The surface covered by this nanobody (VHH) was a largely helical patch, with an adjoining strand and loop, on a response regulatory domain-containing protein from Roseobacteraceae. All structures and effects on binding described here were computed, and none was measured.

Target sequence: MSRRRAVMILEDEVLVAFDLAGIVEDEGCEVVGPYHDVPEALAALEDCVPDLAILDVNLGSNTSEPVAQKLETMKVPFAFVTGYSSGKAKVPARFPEAPCLPKPVQPREIVRLMRDELERSDSDG

Starting nanobody: DVQLQASGGGSVQAGGSLRLSCVASQNLSSFLFVGWYRQVPGSQRERVALIYGDSAYYAGSVEGRFTISRDNAKNSIYLQMNNLKPEDSAVYYCRAWEGRSYWGQGTQVTVSS

Numbering is sequential along each chain, with no antibody scheme applied. The target's helical face presented hydrophobic V14, L15, F18 and A21 alongside acidic D19, E25 and D26. V31 lay on the strand, and P34 and H36 in the loop. Each candidate was made from, and compared with, the parent sequence, meaning the best design up to that point.

## Candidate 1: Y52L

With Y52L in CDR2, predicted affinity fell sharply. The tyrosine had rested against target V14 and F18 and hydrogen-bonded to H36, whereas the leucine variant could not be placed reliably. Leucine is hydrophobic too, but lacks the ring and hydroxyl, both of which may have mattered.

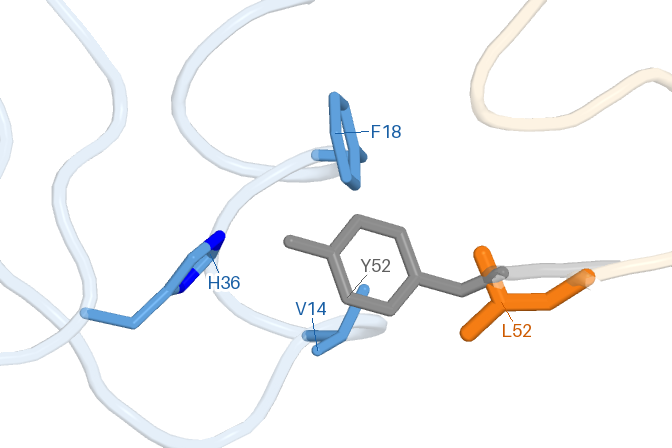
Y52L is shown near V14, F18 and H36, with the old side chain gray, the new one orange and target residues blue. Dashes in these pictures mark polar contacts in a single prediction; only those that persist from model to model count as bonds in the text.

## Candidate 2: R95V

R95V in CDR3 scored far below the starting design. The arginine had lain against target F18 and hydrogen-bonded to its backbone. No dependable complex emerged with valine, which is much shorter and has no side-chain donor to replace that bond.

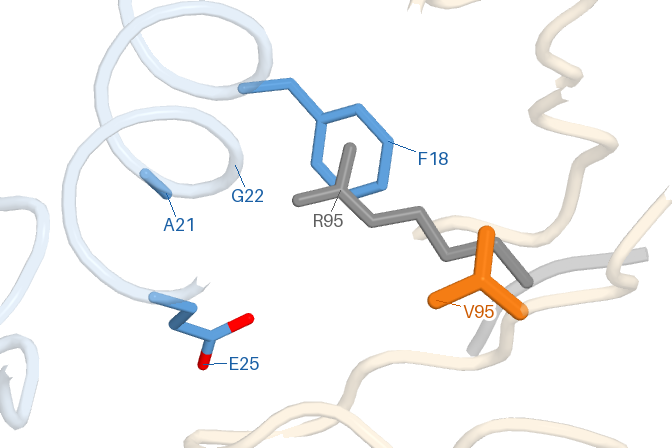
R95V is shown with target F18, A21, G22 and E25.

## Candidate 3: L32M+S55K

L32M+S55K was expected to enhance affinity, and the pair became part of the parent sequence. Neither position, in CDR1 and CDR2 respectively, touched the target consistently before or after. The contacts therefore did not explain the gain, and neither substitution could be credited alone.

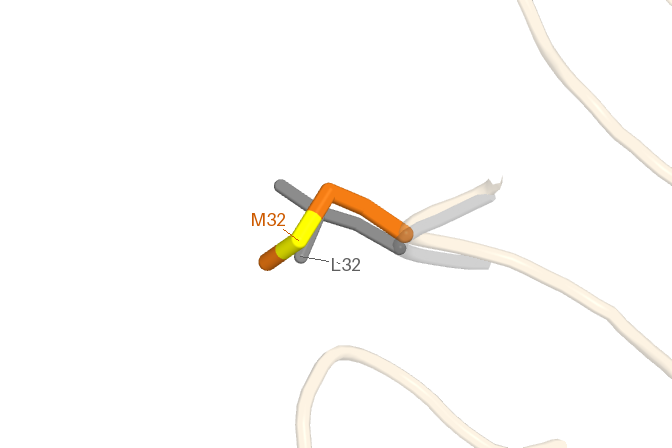
L32M is shown, with no target residue near enough to draw.

## Candidate 4: F33Y+Y52K

The modelled interaction got much weaker with F33Y+Y52K. Binder F33, in CDR1, had leaned on target F18, while Y52 met V14, F18 and H36. The variant had no trustworthy pose. An added hydroxyl or a lysine charge could each be awkward beside hydrophobic groups, but their effects were not separated.

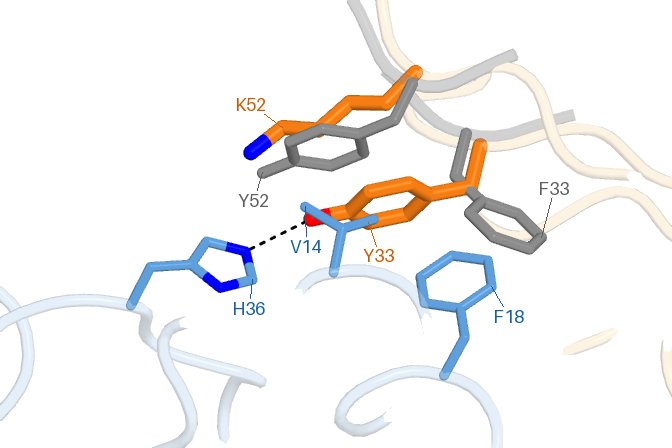
Y52K and F33Y are shown with target V14, F18 and H36.

## Candidate 5: L50T

Predicted affinity rose with L50T in CDR2, and it was carried forward alongside L32M+S55K. Leucine had sat against target L15, which the threonine only grazed. Meanwhile, binder F33 gained contact with target V14. The smaller side chain may have let the neighboring ring settle more fully onto the helix, repaying the reduced contact.

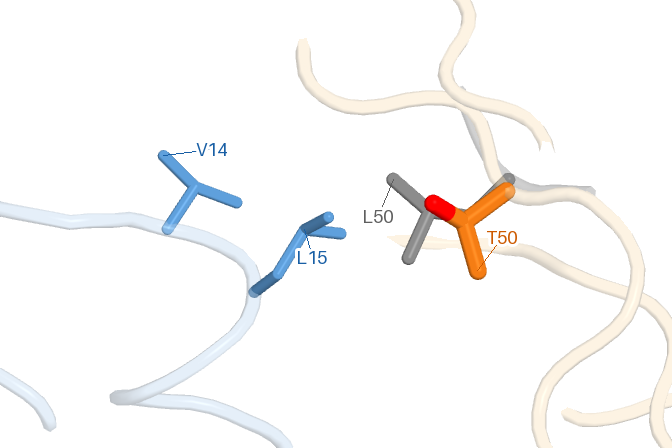
L50T is shown with target V14 and L15.

## Candidate 6: F33K

F33K was expected to reduce affinity greatly. In the updated parent sequence, the phenylalanine covered both V14 and F18 of the target, and with lysine the binding geometry was uncertain. A flexible, charged side chain was probably a poor partner for this nonpolar spot, despite the acidic residues elsewhere.

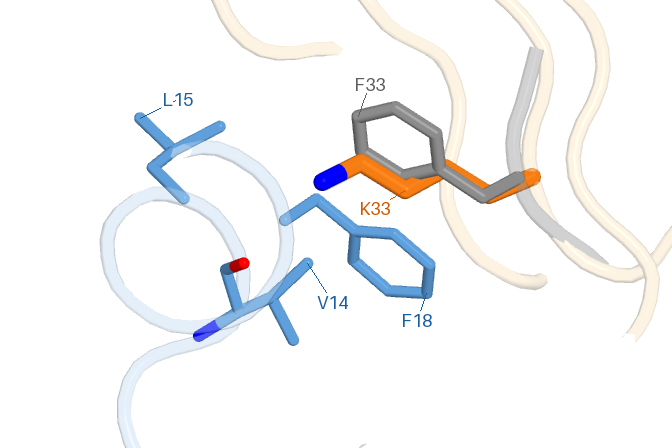
F33K, overlaid on the earlier design's pose, is shown with target V14, L15 and F18.

## Candidate 7: F33I

F33I scored well below the parent sequence. Isoleucine kept the position hydrophobic, yet no credible pose preserved the contacts with target V14 and F18. This suggested that the reach and flat face of phenylalanine mattered beyond hydrophobicity alone.

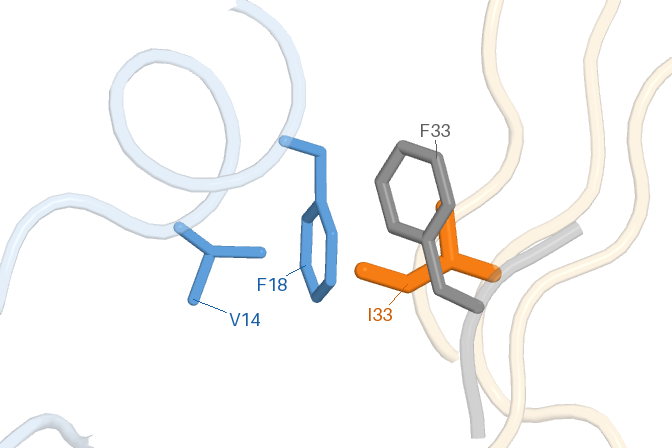
F33I is shown with target V14 and F18.

## Candidate 8: W97M

W97M in CDR3 brought a steep fall in predicted affinity. The tryptophan had stretched across target F18, A21, E25, V31 and P34, bridging helix, strand and loop. The methionine variant was not docked with confidence, plausibly because a narrow, flexible chain cannot cover the area of an indole ring.

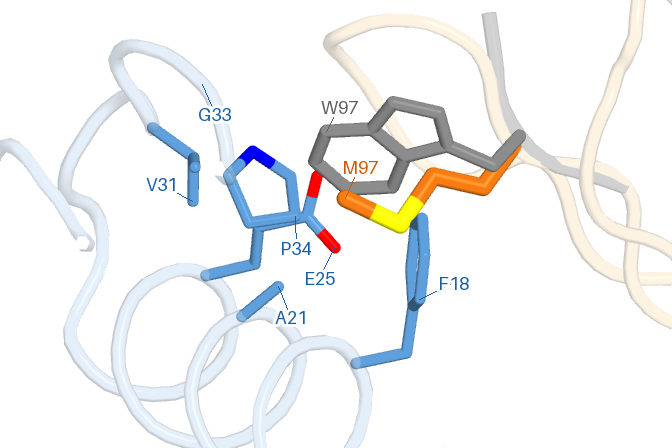
W97M, overlaid on the earlier design's pose, is shown with target F18, A21, E25, V31, G33 and P34.

## Candidate 9: Y57F+R100Q

Y57F+R100Q was expected to hurt considerably. Binder position 57, in CDR2, still lay against target L15, and position 100, in CDR3, still only brushed E25, so the contacts offered no explanation. Losing a hydroxyl, or a positive charge near an acidic surface, might have contributed.

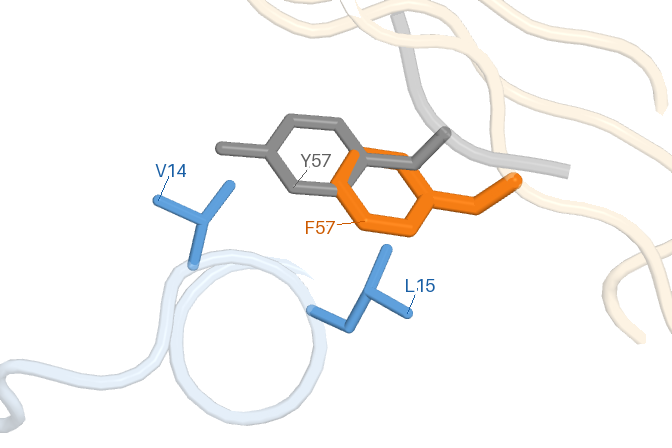
Y57F is shown with target V14 and L15.

## Candidate 10: T50S+W97R

For T50S+W97R, the modelled interaction was far weaker, and the pose was unresolved. Binder T50 had hardly met target L15, whereas W97 had covered the broad patch from F18 to P34. Given the W97M result, losing the indole was the likelier cause, though serine was not tested alone.

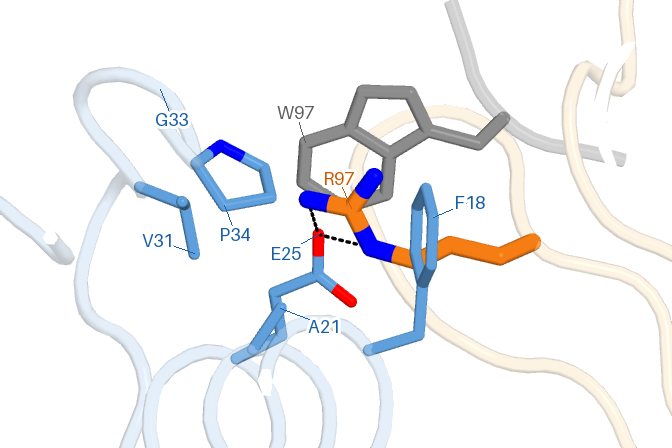
W97R is shown with target F18, A21, E25, V31, G33 and P34.

## Candidate 11: F33T+R95L

Predicted affinity dropped heavily with F33T+R95L, and the nanobody adopted a different pose. Threonine made no lasting contact where phenylalanine had met target V14 and F18. Binder L95 did press against F18, but its side chain could not make the arginine's backbone hydrogen bond. The hydrophobic contact apparently fell short of making up for the combined losses.

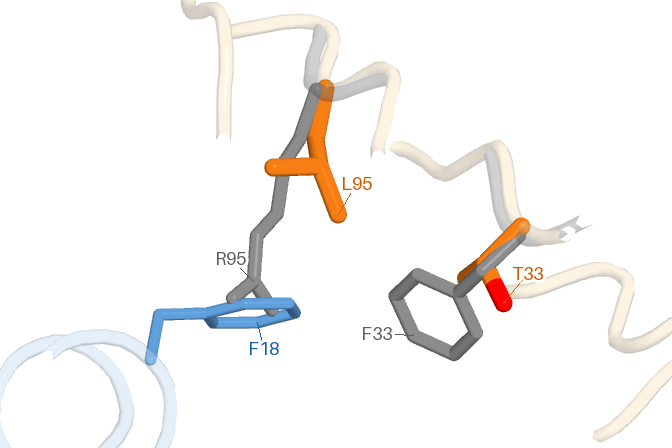
R95L and F33T are shown with target F18, with the old binder overlaid on the new pose.

## Candidate 12: F33E

F33E scored far below the parent sequence and yielded no reliable complex. A carboxylate replaced the ring that had covered target V14 and F18. Burying it would be costly, and nearby acids might repel it, although the lysine and isoleucine results pointed to loss of the ring as the shared problem.

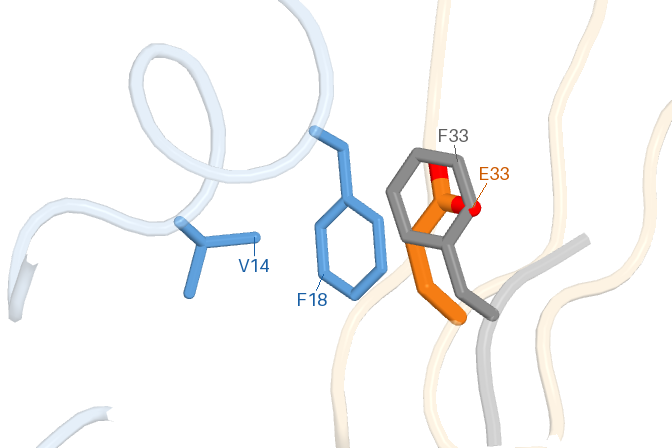
F33E is shown with target V14 and F18.

## Candidate 13: F33L+Y57M

F33L+Y57M was expected to cut affinity substantially. The binder's rings had met target V14 and F18 from position 33, and L15 from position 57. With both made aliphatic, the model found no convincing arrangement. This fitted a preference for phenylalanine at 33 without isolating either substitution.

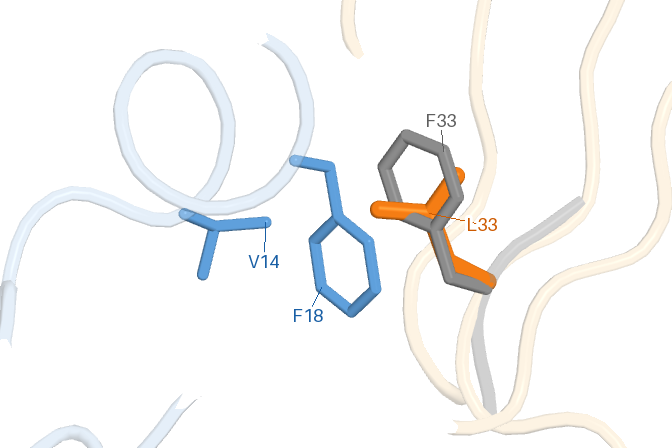
F33L, overlaid on the earlier design's pose, is shown with target V14 and F18.

## Candidate 14: W97L+G99T

The modelled interaction weakened markedly with W97L+G99T, both in CDR3, and the placement became uncertain. Leucine probably could not match the tryptophan's span across target F18, A21, E25, V31 and P34. Binder G99 had just skimmed V31, and threonine might also have crowded or stiffened the loop.

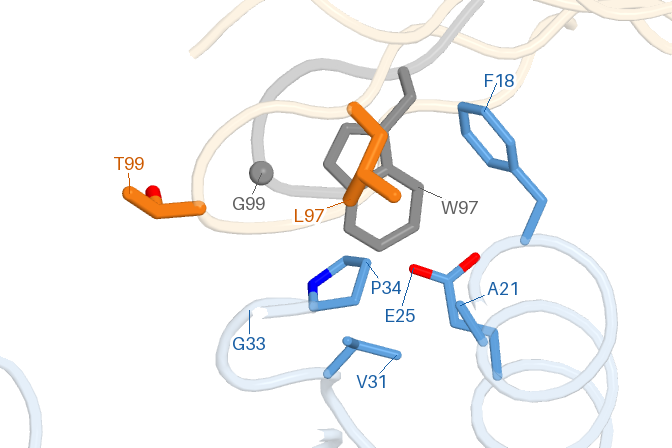
W97L and G99T are shown with target F18, A21, E25, V31, G33 and P34.

## Candidate 15: F33M+W97Q

With F33M+W97Q, predicted affinity fell a long way. Both original rings had touched target F18, with F33 extending to V14 and W97 toward the strand and loop. No secure pose remained. Flexible replacements, one of them polar, presumably gave too little flat surface, though their shares of the loss were unknown.

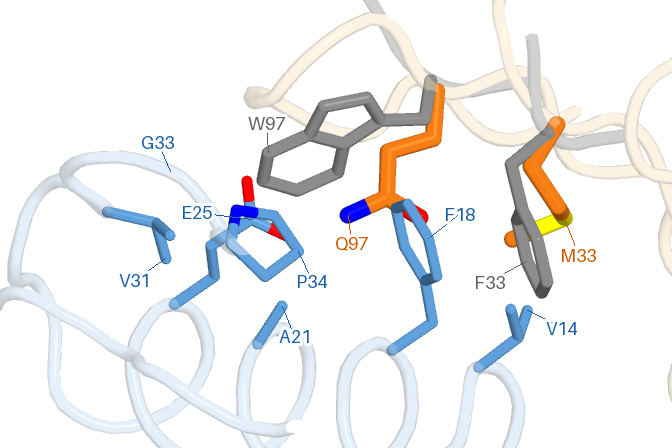
W97Q and F33M, overlaid on the earlier design's pose, are shown with target V14, F18, A21, E25, V31, G33 and P34.

## Candidate 16: S101Q

S101Q in CDR3 was expected to hurt a great deal. Serine had hydrogen-bonded to target E25 through both backbone and side chain. Glutamine kept the backbone bond but turned its side chain to target D26, and binder framework R45 lost its salt bridge with that aspartate. The longer side chain may have disrupted a better polar arrangement.

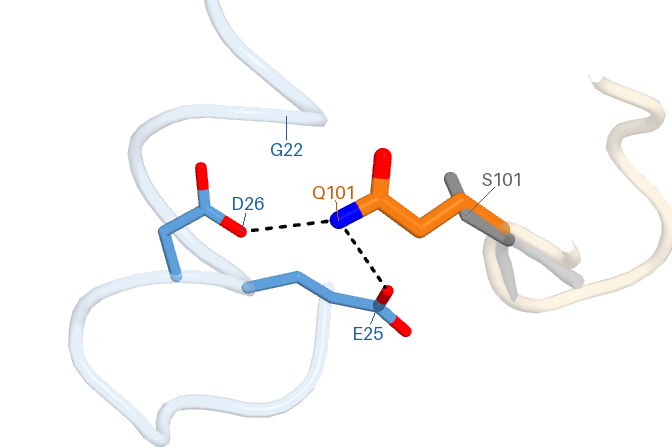
S101Q is shown with target G22, E25 and D26.

## Candidate 17: Y52L

Y52L, now in the background containing M32, T50 and K55, again scored far lower. This time a pose was available: leucine retained target V14 but lost F18 and the hydrogen bond to H36. Binder F33 also lost contact with V14, suggesting that the tyrosine helped position its neighbor as well.

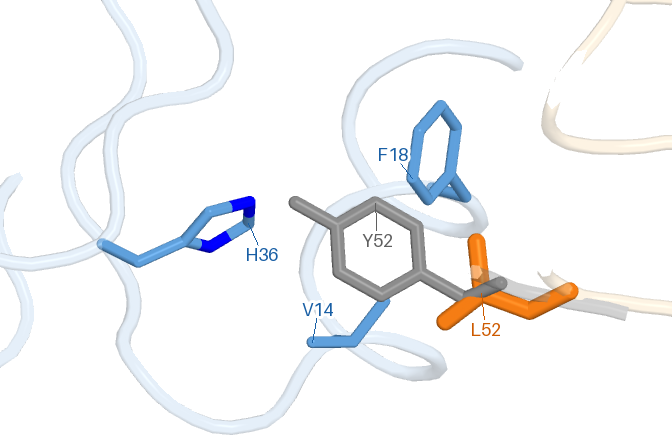
Y52L is shown with target V14, F18 and H36.

## Candidate 18: K55R+W97R

K55R+W97R made the modelled interaction much weaker, with no well-defined complex. Binder K55 had no persistent target contact, and arginine preserved its charge. Suspicion therefore fell mainly on W97R, where any attraction to target E25 seemed unable to replace the indole's broad coverage.

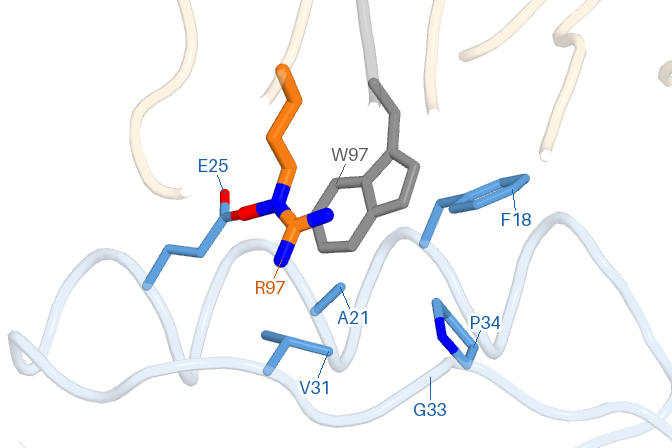
W97R is shown with target F18, A21, E25, V31, G33 and P34.

## Candidate 19: T50L+Y57D

T50L+Y57D was expected to reduce affinity severely. The restored leucine regained full contact with target L15, while binder F33 lost V14, mirroring candidate 5. Binder D57 still touched L15, but put a negative charge beside a hydrophobic residue on an acidic face. Both substitutions may have contributed.

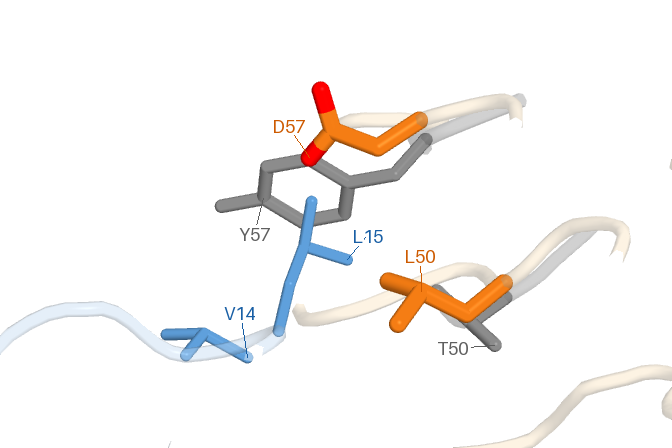
Y57D and T50L are shown with target V14 and L15.

## What the predictions favored

The best design was candidate 5, carrying L32M+L50T+S55K. It scored far above the starting nanobody, and its interface was predicted with moderate confidence.

Final sequence: DVQLQASGGGSVQAGGSLRLSCVASQNLSSFMFVGWYRQVPGSQRERVATIYGDKAYYAGSVEGRFTISRDNAKNSIYLQMNNLKPEDSAVYYCRAWEGRSYWGQGTQVTVSS

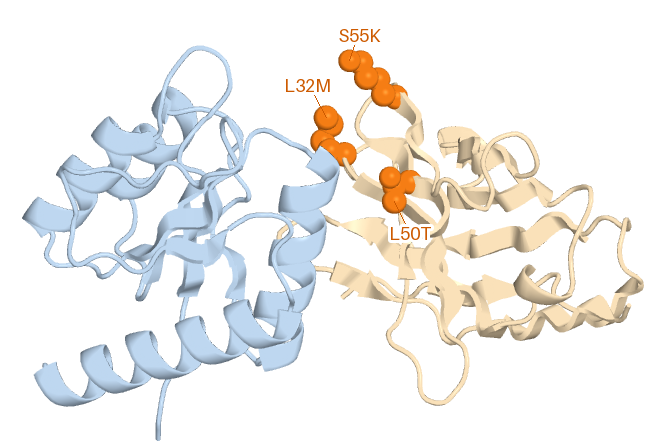
The whole final complex is shown with the target pale blue, the binder pale orange and side chains that differ from the start as orange spheres.

The predictions favored an aromatic cluster around target F18. Binder F33 covered V14 and F18, Y52 added a hydrogen bond to H36, and W97 reached across to the strand and loop. Binder Y57 lay against target L15 and was best retained, although it was only changed in pairs. Nearby, threonine at binder position 50 was preferred to leucine, apparently leaving room for F33.

Around that core, the models favored well-placed polar groups. Binder R95 bonded to the backbone of target F18, and the small S101 bonded to E25. Framework R47 and R45 formed salt bridges with target D19 and D26 respectively, though neither arginine was substituted.

The changes to avoid, on these predictions, were aliphatic or charged replacements for binder F33, Y52 and W97, a short hydrophobic residue in place of R95, and a longer side chain such as glutamine at 101.